Shaping a minibinder against a bacterial FAD-binding oxidoreductase

The starting design was a 75-residue minibinder that sat with its second and third helices against the target, a bacterial FAD-binding oxidoreductase. Every structure and binding outcome here was predicted by a computer model, and none was measured.

Target sequence: MELADFKSDGCSLFVDGTFENPELWKECCIRHDIAYWRGGTEKEREKADLVFKSCIEKKTGNAELAELMYKAVRTGGEPYFPTWYRWGYGWSIGRGYRALSPAEEQMVKSKLREYERKFPDKGN

Starting binder sequence: SYLIRKAREIIRKHPELKPQGEIAIRVAKKIEKGELTEKDREFAEILKELLRLAAKEQGFDEARRLARVLERILN

Here is the predicted structure of the unmutated complex.
């Protein structure tokens, strides 16, 4: 099973920040993109989406925005929803919520090291 | 389809809105085929509200324009 290279320019479904601070929550989106790219179990997606919501609320102080962004990824991020931004989008379509094998975890680690080497100011 | 062309024009000029515009186009096409699900409608409504909030919070007028296109598609 082949894993696509990871690349993220920030939020996939929304903007990265405010007019005054245009990258205010970009980090939240990049971390969420990593989780969505690697995929995994449904429980892991639930956790990733809640972490995303908390990250947005902490950065903004805006619970309404955080709730809307959370609802968006809960609804639009399902592995079977026909968007390019679906849970597990680093893998082939049809994977669903299949847990990563140890070999697949090593592939994820390798790809993330490559991403961090190429884009050090956009990584974790 | 006028609304689909409007959405395409917006995302051509503003590539940062491409994901949202493509969803609006997909929703419009599903409506034309009578295939829009309740889940599709729910997601589109959430997206519309996010676009309006972006316009309000960031002065991003093209997000407001796309939100209006999406509203017309849904109604």
């Amino acid at each position: 099973m082949e894993l696509a290279d990871f690349k993220s320019d920030g939020c996939s479904l929304f903007v990265d920040g405010t007019f005054e601070n245009p990258e205010l929550w970009k980090e939240c989106c990049i971390r969420h993109d990593i989780a969505y790219w690697r995929g995994g179990t449904e429980k892991e997606r639930e956790k990733a989406d809640l972490v995303f919501k908390s990250c947005i609320e902490k950065k903004t102080g805006n619970a309404e925005l955080a709730e809307l962004m959370y609802k968006a990824v809960r609804t639009g991020g399902e592995p079977y929803f026909p968007t390019w931004y679906r849970w597990g989008y680093g893998w082939s379509i049809g994977r669903g919520y299949r847990a990563l094998s140890p070999a697949e975890e090593q592939m994820v680690k390798s790809k993330l090291r490559e991403y961090e080497r190429k884009f050090p100011d956009k990584g974790n | 389809s006028y609304l689909i062309r409007k959405a395409r024009e917006i995302i051509r000029k503003h590539p940062e809105l491409k994901p949202q515009g493509e969803i609006a186009i997909r929703v419009a096409k599903k409506i034309e085929k009578g295939e829009l699900t309740e889940k599709d409608r729910e997601f589109a409504e959430i997206l519309k509200e996010l676009l309006r909030l972006a316009a309000k919070e960031q002065g991003f007028d093209e997000a407001r324009r796309l939100a209006r296109v999406l509203e017309r598609i849904l109604n």

Helix 3 made most of the contacts. Its F43 nestled among target L13, A72, T75, G76 and F81, while I46, E49, L50 and L53 followed the target helix bearing L65, L68, K71 and A72. Binder K39 formed a salt bridge with target E78, and binder A54 and Q58 met the target loop running from F14 to T18. From helix 2, Q20 and R26 hydrogen-bonded to the backbone of target L13 and P82, respectively.

1. We begin with the binder mutations Q20D and E42R. Versus the starting design, this variant was predicted to be about as good a binder. D20 rested on target F14, giving up the glutamine's hydrogen bond to L13, while position 42 only grazed target T75 with either charge. Elsewhere, binder L53 gained packing and E57 gained a hydrogen bond, but R26 and Q58 lost theirs. Gains and losses may have cancelled, and neither mutation was kept.

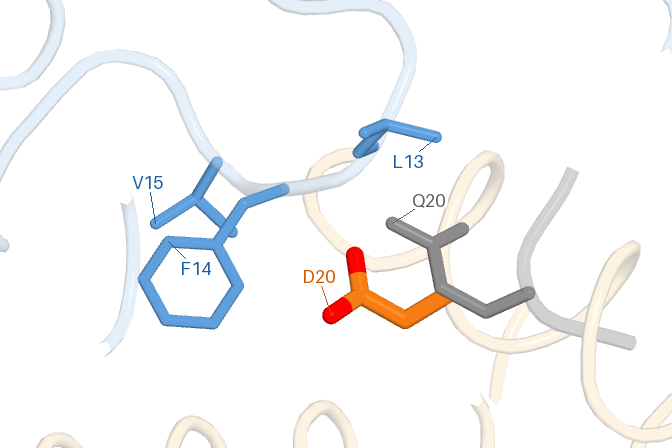
Binder mutation Q20D beside target L13, F14 and V15, with the old side chain gray, the new one orange and target residues blue. In every panel, a dashed line is a polar contact in that particular model; the discussion ignores those that don't recur across predictions.

2. Next came F43Y with L50V, and predicted binding went down. Binder F43 had occupied a largely nonpolar site, and L50 had touched target F14 and L68. The variant could not be placed reliably, so we can only suspect the added hydroxyl or valine's shorter reach. Both were dropped.

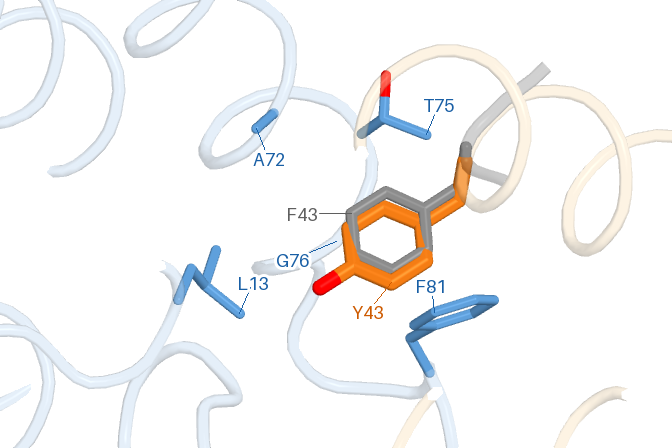
Binder mutation F43Y with target L13, A72, T75, G76 and F81.

3. In the F43R variant, the modelled interaction with the target was weakened. Again no trustworthy placement emerged, but a flexible, charged side chain was plausibly a poor substitute for a ring beside target L13, A72 and F81. The starting design stood.

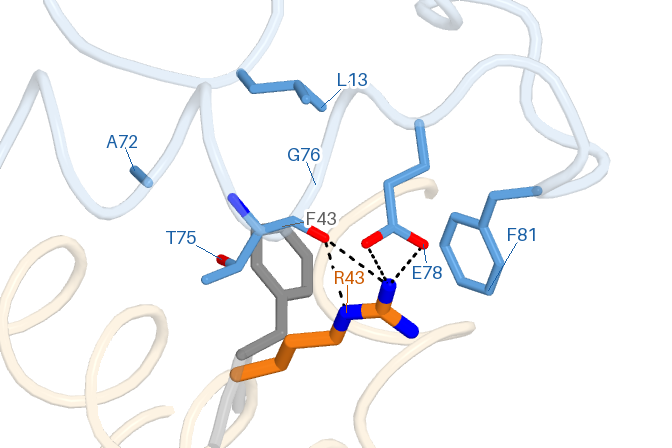
Binder mutation F43R with target L13, A72, T75, G76, E78 and F81.

4. Versus the best design so far, the Q58E variant was predicted to be the stronger binder. The glutamine had lain against target V15, G17 and T18, hydrogen-bonding to the G17 backbone. Glutamate sat farther along, against T18 and F19, and bonded to the F19 backbone. A carboxylate is a good acceptor for a backbone NH, which may explain the gain. Binder L53 also picked up target E64 and L68. Q58E was carried forward.

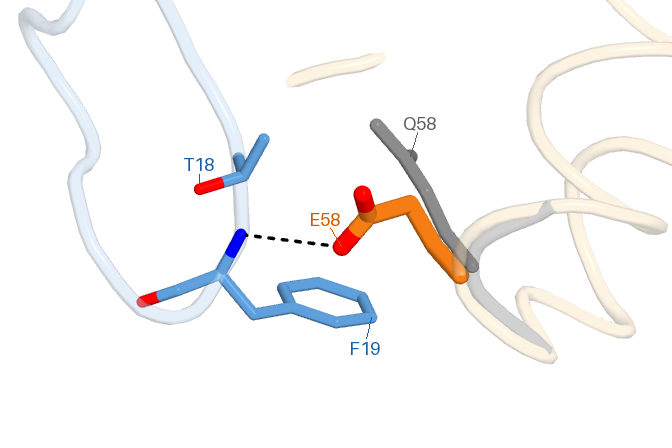
Binder mutation Q58E with target T18 and F19, the old binder laid onto the new pose.

5. With K30W and L53D together, predicted binding fell sharply. Binder K30 had made no lasting contact, whereas L53 had leaned on target E64, L65 and L68. Aspartate would put a negative charge beside two leucines and a glutamate, making it the likelier culprit, though it was not tested alone and the new arrangement was uncertain. Neither was kept.

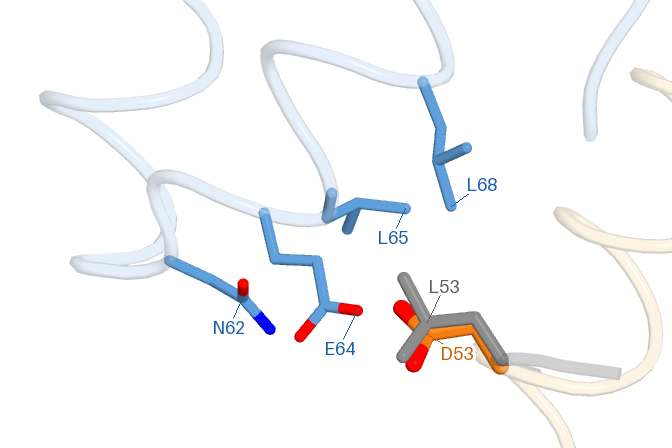
Binder mutation L53D with target N62, E64, L65 and L68.

6. In the variant carrying A54Y and K56R, the computed interaction was greatly strengthened. Binder A54 had only brushed target F14, but tyrosine reached F14 and V15 and hydrogen-bonded to the G17 backbone. Binder K56 had lacked a steady partner, but arginine formed a salt bridge with target E64, and binder E57 no longer sat close to that like charge. Either mutation could have contributed, and both were carried forward.

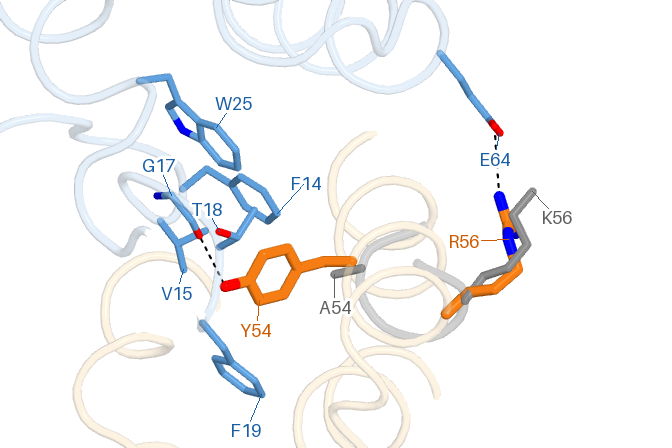
Binder mutations A54Y and K56R with target F14, V15, G17, T18, F19, W25 and E64.

7. This round paired Q20Y with F43H, giving what was expected to be about as good a binder as the best design so far. Y20 lost the hydrogen bond to target L13 and only skimmed that loop. H43 left L13 but stayed against target A72, T75 and G76, adding hydrogen bonds to them and to Y85. A compact polar ring thus seemed tolerable, although its gains may have masked a loss at position 20. The pair was not adopted.

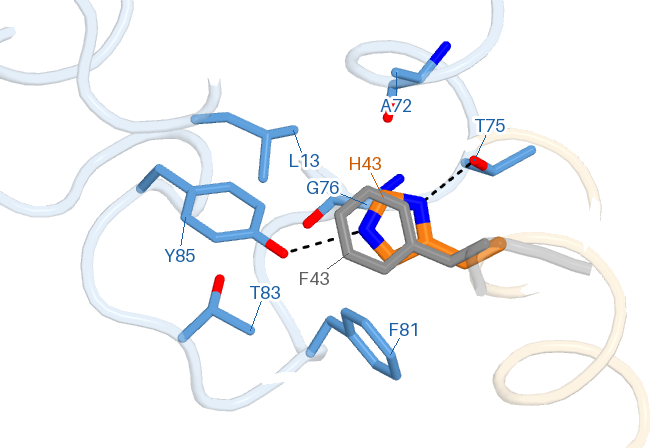
Binder mutation F43H with target L13, A72, T75, G76, F81, T83 and Y85.

8. As for Y54W, predicted binding stayed about level. Tryptophan kept the tyrosine's contacts with target F14 and V15 but lacked its hydrogen bond to G17. Perhaps the broader ring made up the difference. Tyrosine stayed.

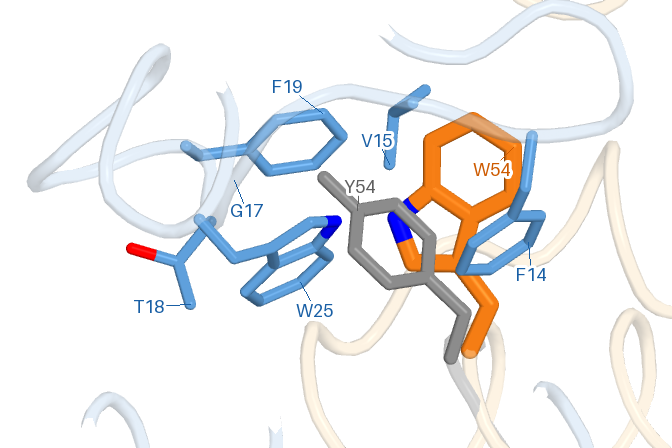
Binder mutation Y54W with target F14, V15, G17, T18, F19 and W25.

9. In the I46V and L50F variant, the predicted interaction was strengthened. V46 touched target K71 and A72, as isoleucine had. F50 kept the leucine's contacts with target F14 and M69 and traded L68 for L65. Meanwhile binder E16 reached target V15, and binder Q20 and Y54 let go of F14. The larger ring may have filled this hydrophobic patch better, but its effect could not be separated from valine's. Both were carried forward.

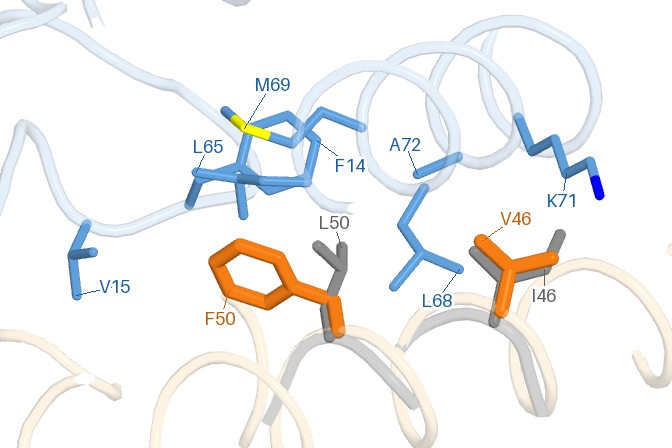
Binder mutations L50F and I46V with target F14, V15, L65, L68, M69, K71 and A72.

10. F50L and Y54A restored two starting residues, and the result was modelled as a far weaker binder than the best design so far. L50 touched target F14 and L68 but missed L65 and M69, while A54 lost both target V15 and the hydrogen bond to G17. Binder V46 and R56 were still present, so they apparently could not stand in for the two rings, which were retained.

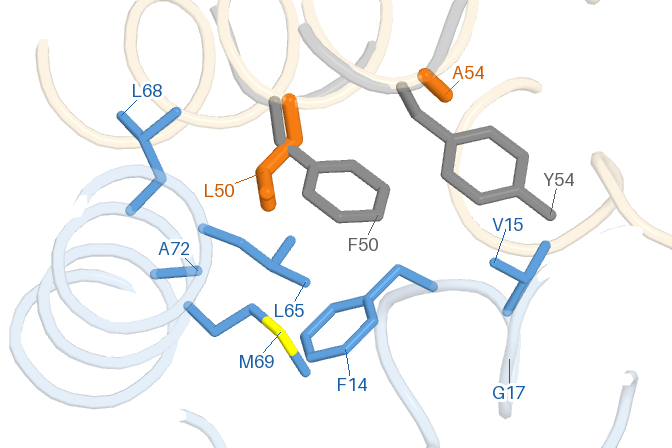
Binder mutations F50L and Y54A with target F14, V15, G17, L65, L68, M69 and A72.

11. With Y54F alone, predicted binding went down. The ring still met target V15, but removing the hydroxyl removed the hydrogen bond to G17. Recall that tryptophan had managed without that bond in an earlier design. This position therefore seemed to reward either a polar anchor or a larger ring, and phenylalanine offered neither. Y54 remained.

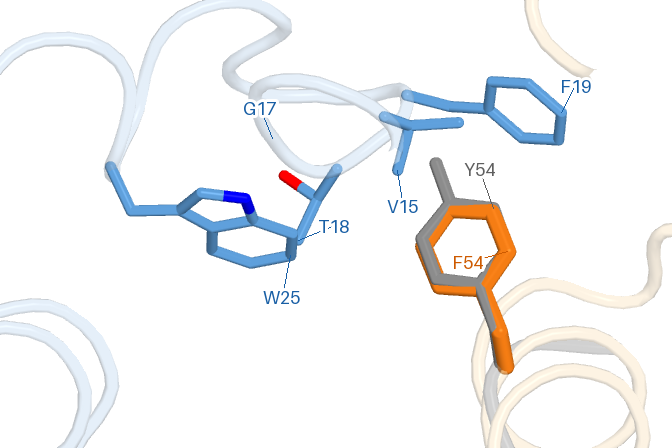
Binder mutation Y54F with target V15, G17, T18, F19 and W25.

12. In the I23L variant, the computed interaction was weakened. On helix 2, I23 had rested against target W84, whereas leucine found no consistent contact. The two side chains are the same size, so the position of the branch probably decided whether they reached the tryptophan. Isoleucine was kept.

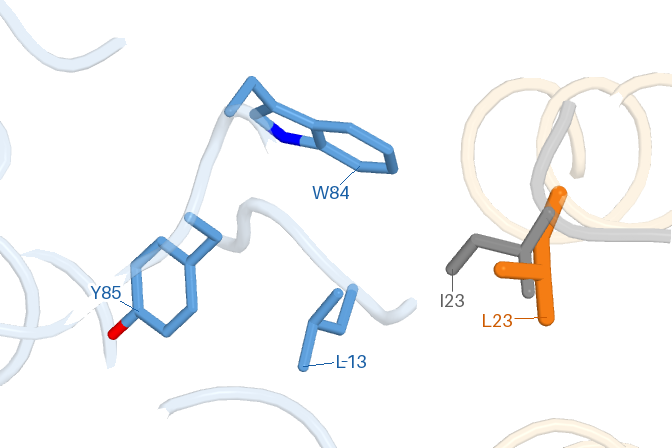
Binder mutation I23L with target L13, W84 and Y85.

13. Versus the best design so far, the R26Q and E58S variant was predicted to bind far more weakly. Position 26 made only glancing contact near target T83, before and after. Serine, however, lost the glutamate's packing against target T18 and F19 and its backbone hydrogen bond. That pointed toward position 58, although the pairing left room for doubt. Both were discarded.

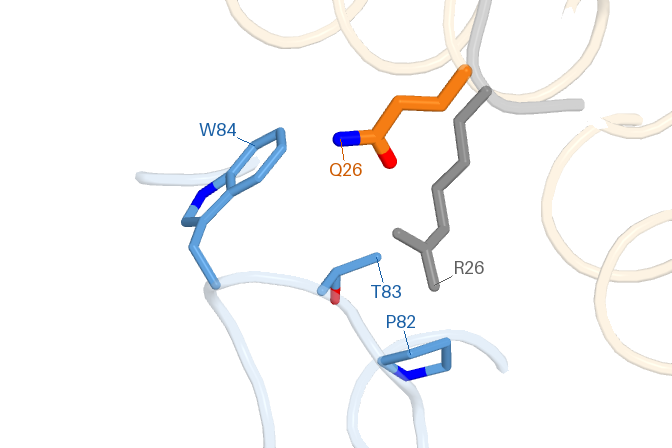
Binder mutation R26Q with target P82, T83 and W84.

14. Then came E42K with F60Y, and predicted binding hardly moved. Binder position 42 lay against target T75 with either charge, and position 60 lay against target F19 with either ring. Neither the charge nor the hydroxyl appeared to matter much to those contacts. The design was left unchanged.

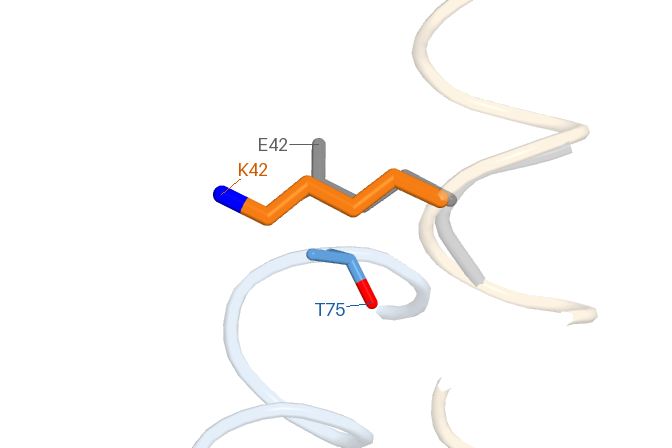
Binder mutation E42K with target T75.

15. In the variant with E16R and F43Y, the modelled interaction was greatly weakened. R16 exchanged the glutamate's contact with target V15 for packing against F19 and a hydrogen bond to the G17 backbone. Y43 held target A72, T75 and G76 but lost L13 and Y85. Both variants containing F43Y had now fared poorly, suggesting that the hydroxyl fitted badly, though each carried a second mutation. Neither change was kept.

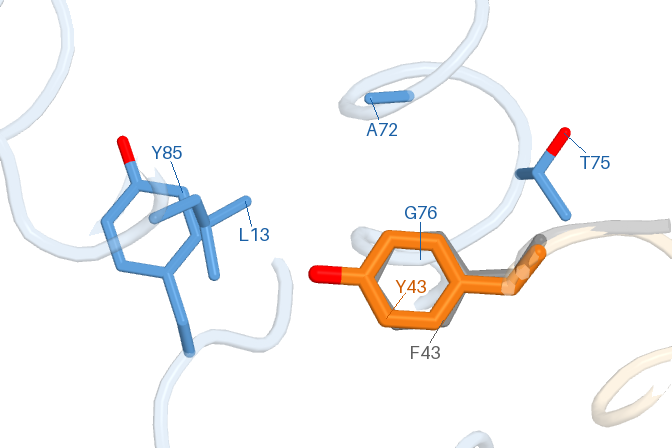
Binder mutation F43Y with target L13, A72, T75, G76 and Y85.

16. With E22A, predicted binding stayed roughly where it was. Glutamate and alanine alike only brushed target W84, so there was presumably little to lose by trimming the side chain. E22 remained.

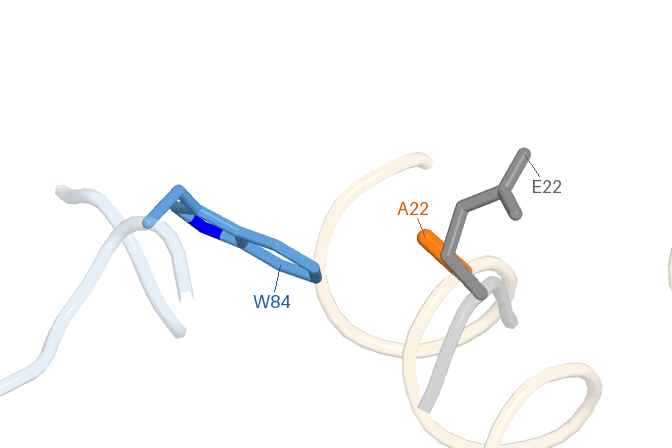
Binder mutation E22A with target W84.

17. Versus the best design so far, the E58L variant was expected to be a much weaker binder. Leucine still touched target T18 but lost both the packing and the backbone hydrogen bond at F19, and binder E49 slipped off target L68. This single mutation supported the idea that the loop needed a hydrogen-bonding tip here, which nonpolar bulk could not replace. Glutamate stayed.

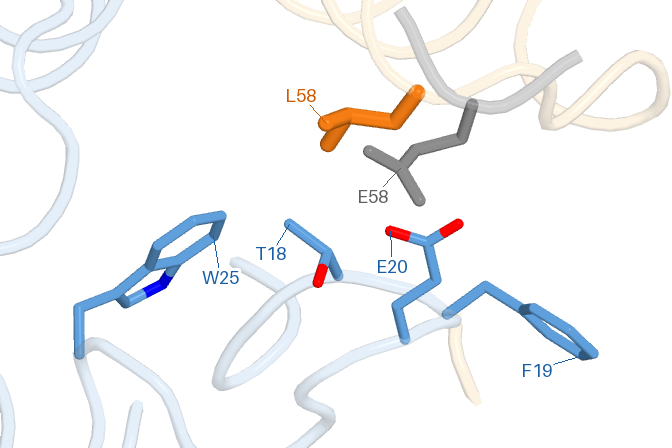
Binder mutation E58L with target T18, F19, E20 and W25.

18. In the E49V and L53M variant, the predicted interaction was greatly weakened. Position 49 still met target L68, and position 53 still met target E64, L65 and L68, so the contacts did not explain the drop. Valine's low helix propensity or methionine's flexibility might have played a part. Neither was adopted.

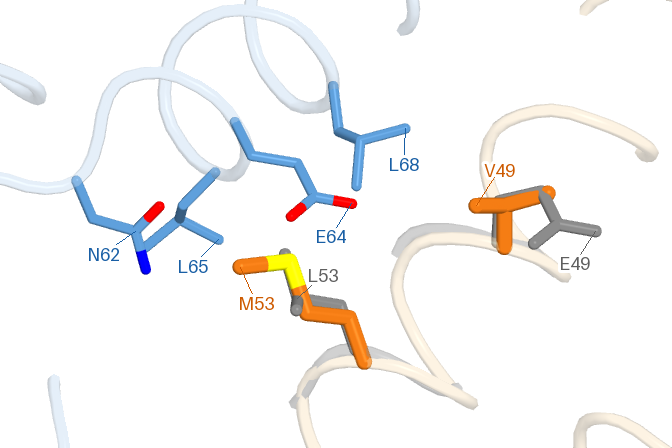
Binder mutations L53M and E49V with target N62, E64, L65 and L68.

The best design overall was the one from round 9, carrying I46V, L50F, A54Y, K56R and Q58E. Its interface was modelled with confidence, and it was predicted to bind far better than the starting design.

Final binder sequence: SYLIRKAREIIRKHPELKPQGEIAIRVAKKIEKGELTEKDREFAEVLKEFLRLYAREEGFDEARRLARVLERILN

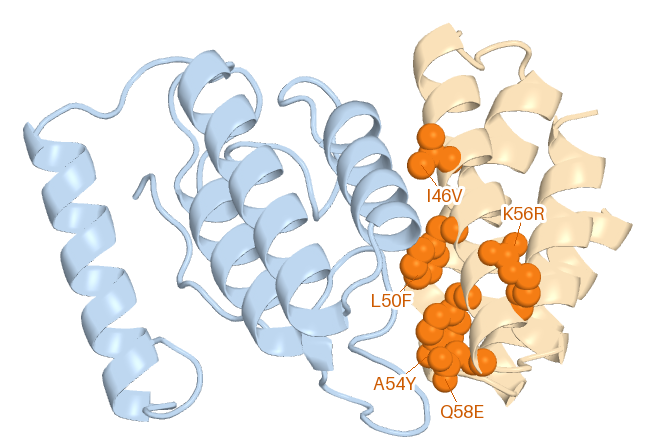
The whole final complex, with the target pale blue, the binder pale orange and side chains that differ from the start as orange spheres.

So what did this target want from a binder? The predictions favored a hydrophobic face on helix 3, made of F43, V46, F50 and L53, laid between the target's L13 and F14 and its helix from E64 to G76. Position 43 suited a compact ring, and phenylalanine at 50 did well alongside valine at 46. Along the target loop from V15 to F19, they favored tyrosine or tryptophan at binder position 54 and a glutamate at 58 that reached the backbone. Binder K39 and R56 added salt bridges to target E78 and E64, and binder I23 supplied the contact with target W84. Binder positions 22, 42 and 60 appeared tolerant of the changes tried.

The predictions argued against arginine at 43, leucine at 23 or 58, and phenylalanine at 54. With less certainty, because these came in pairs, they also disfavored tyrosine at 43, smaller side chains at 50 and 54, aspartate at 53, serine at 58, and valine at 49 combined with methionine at 53.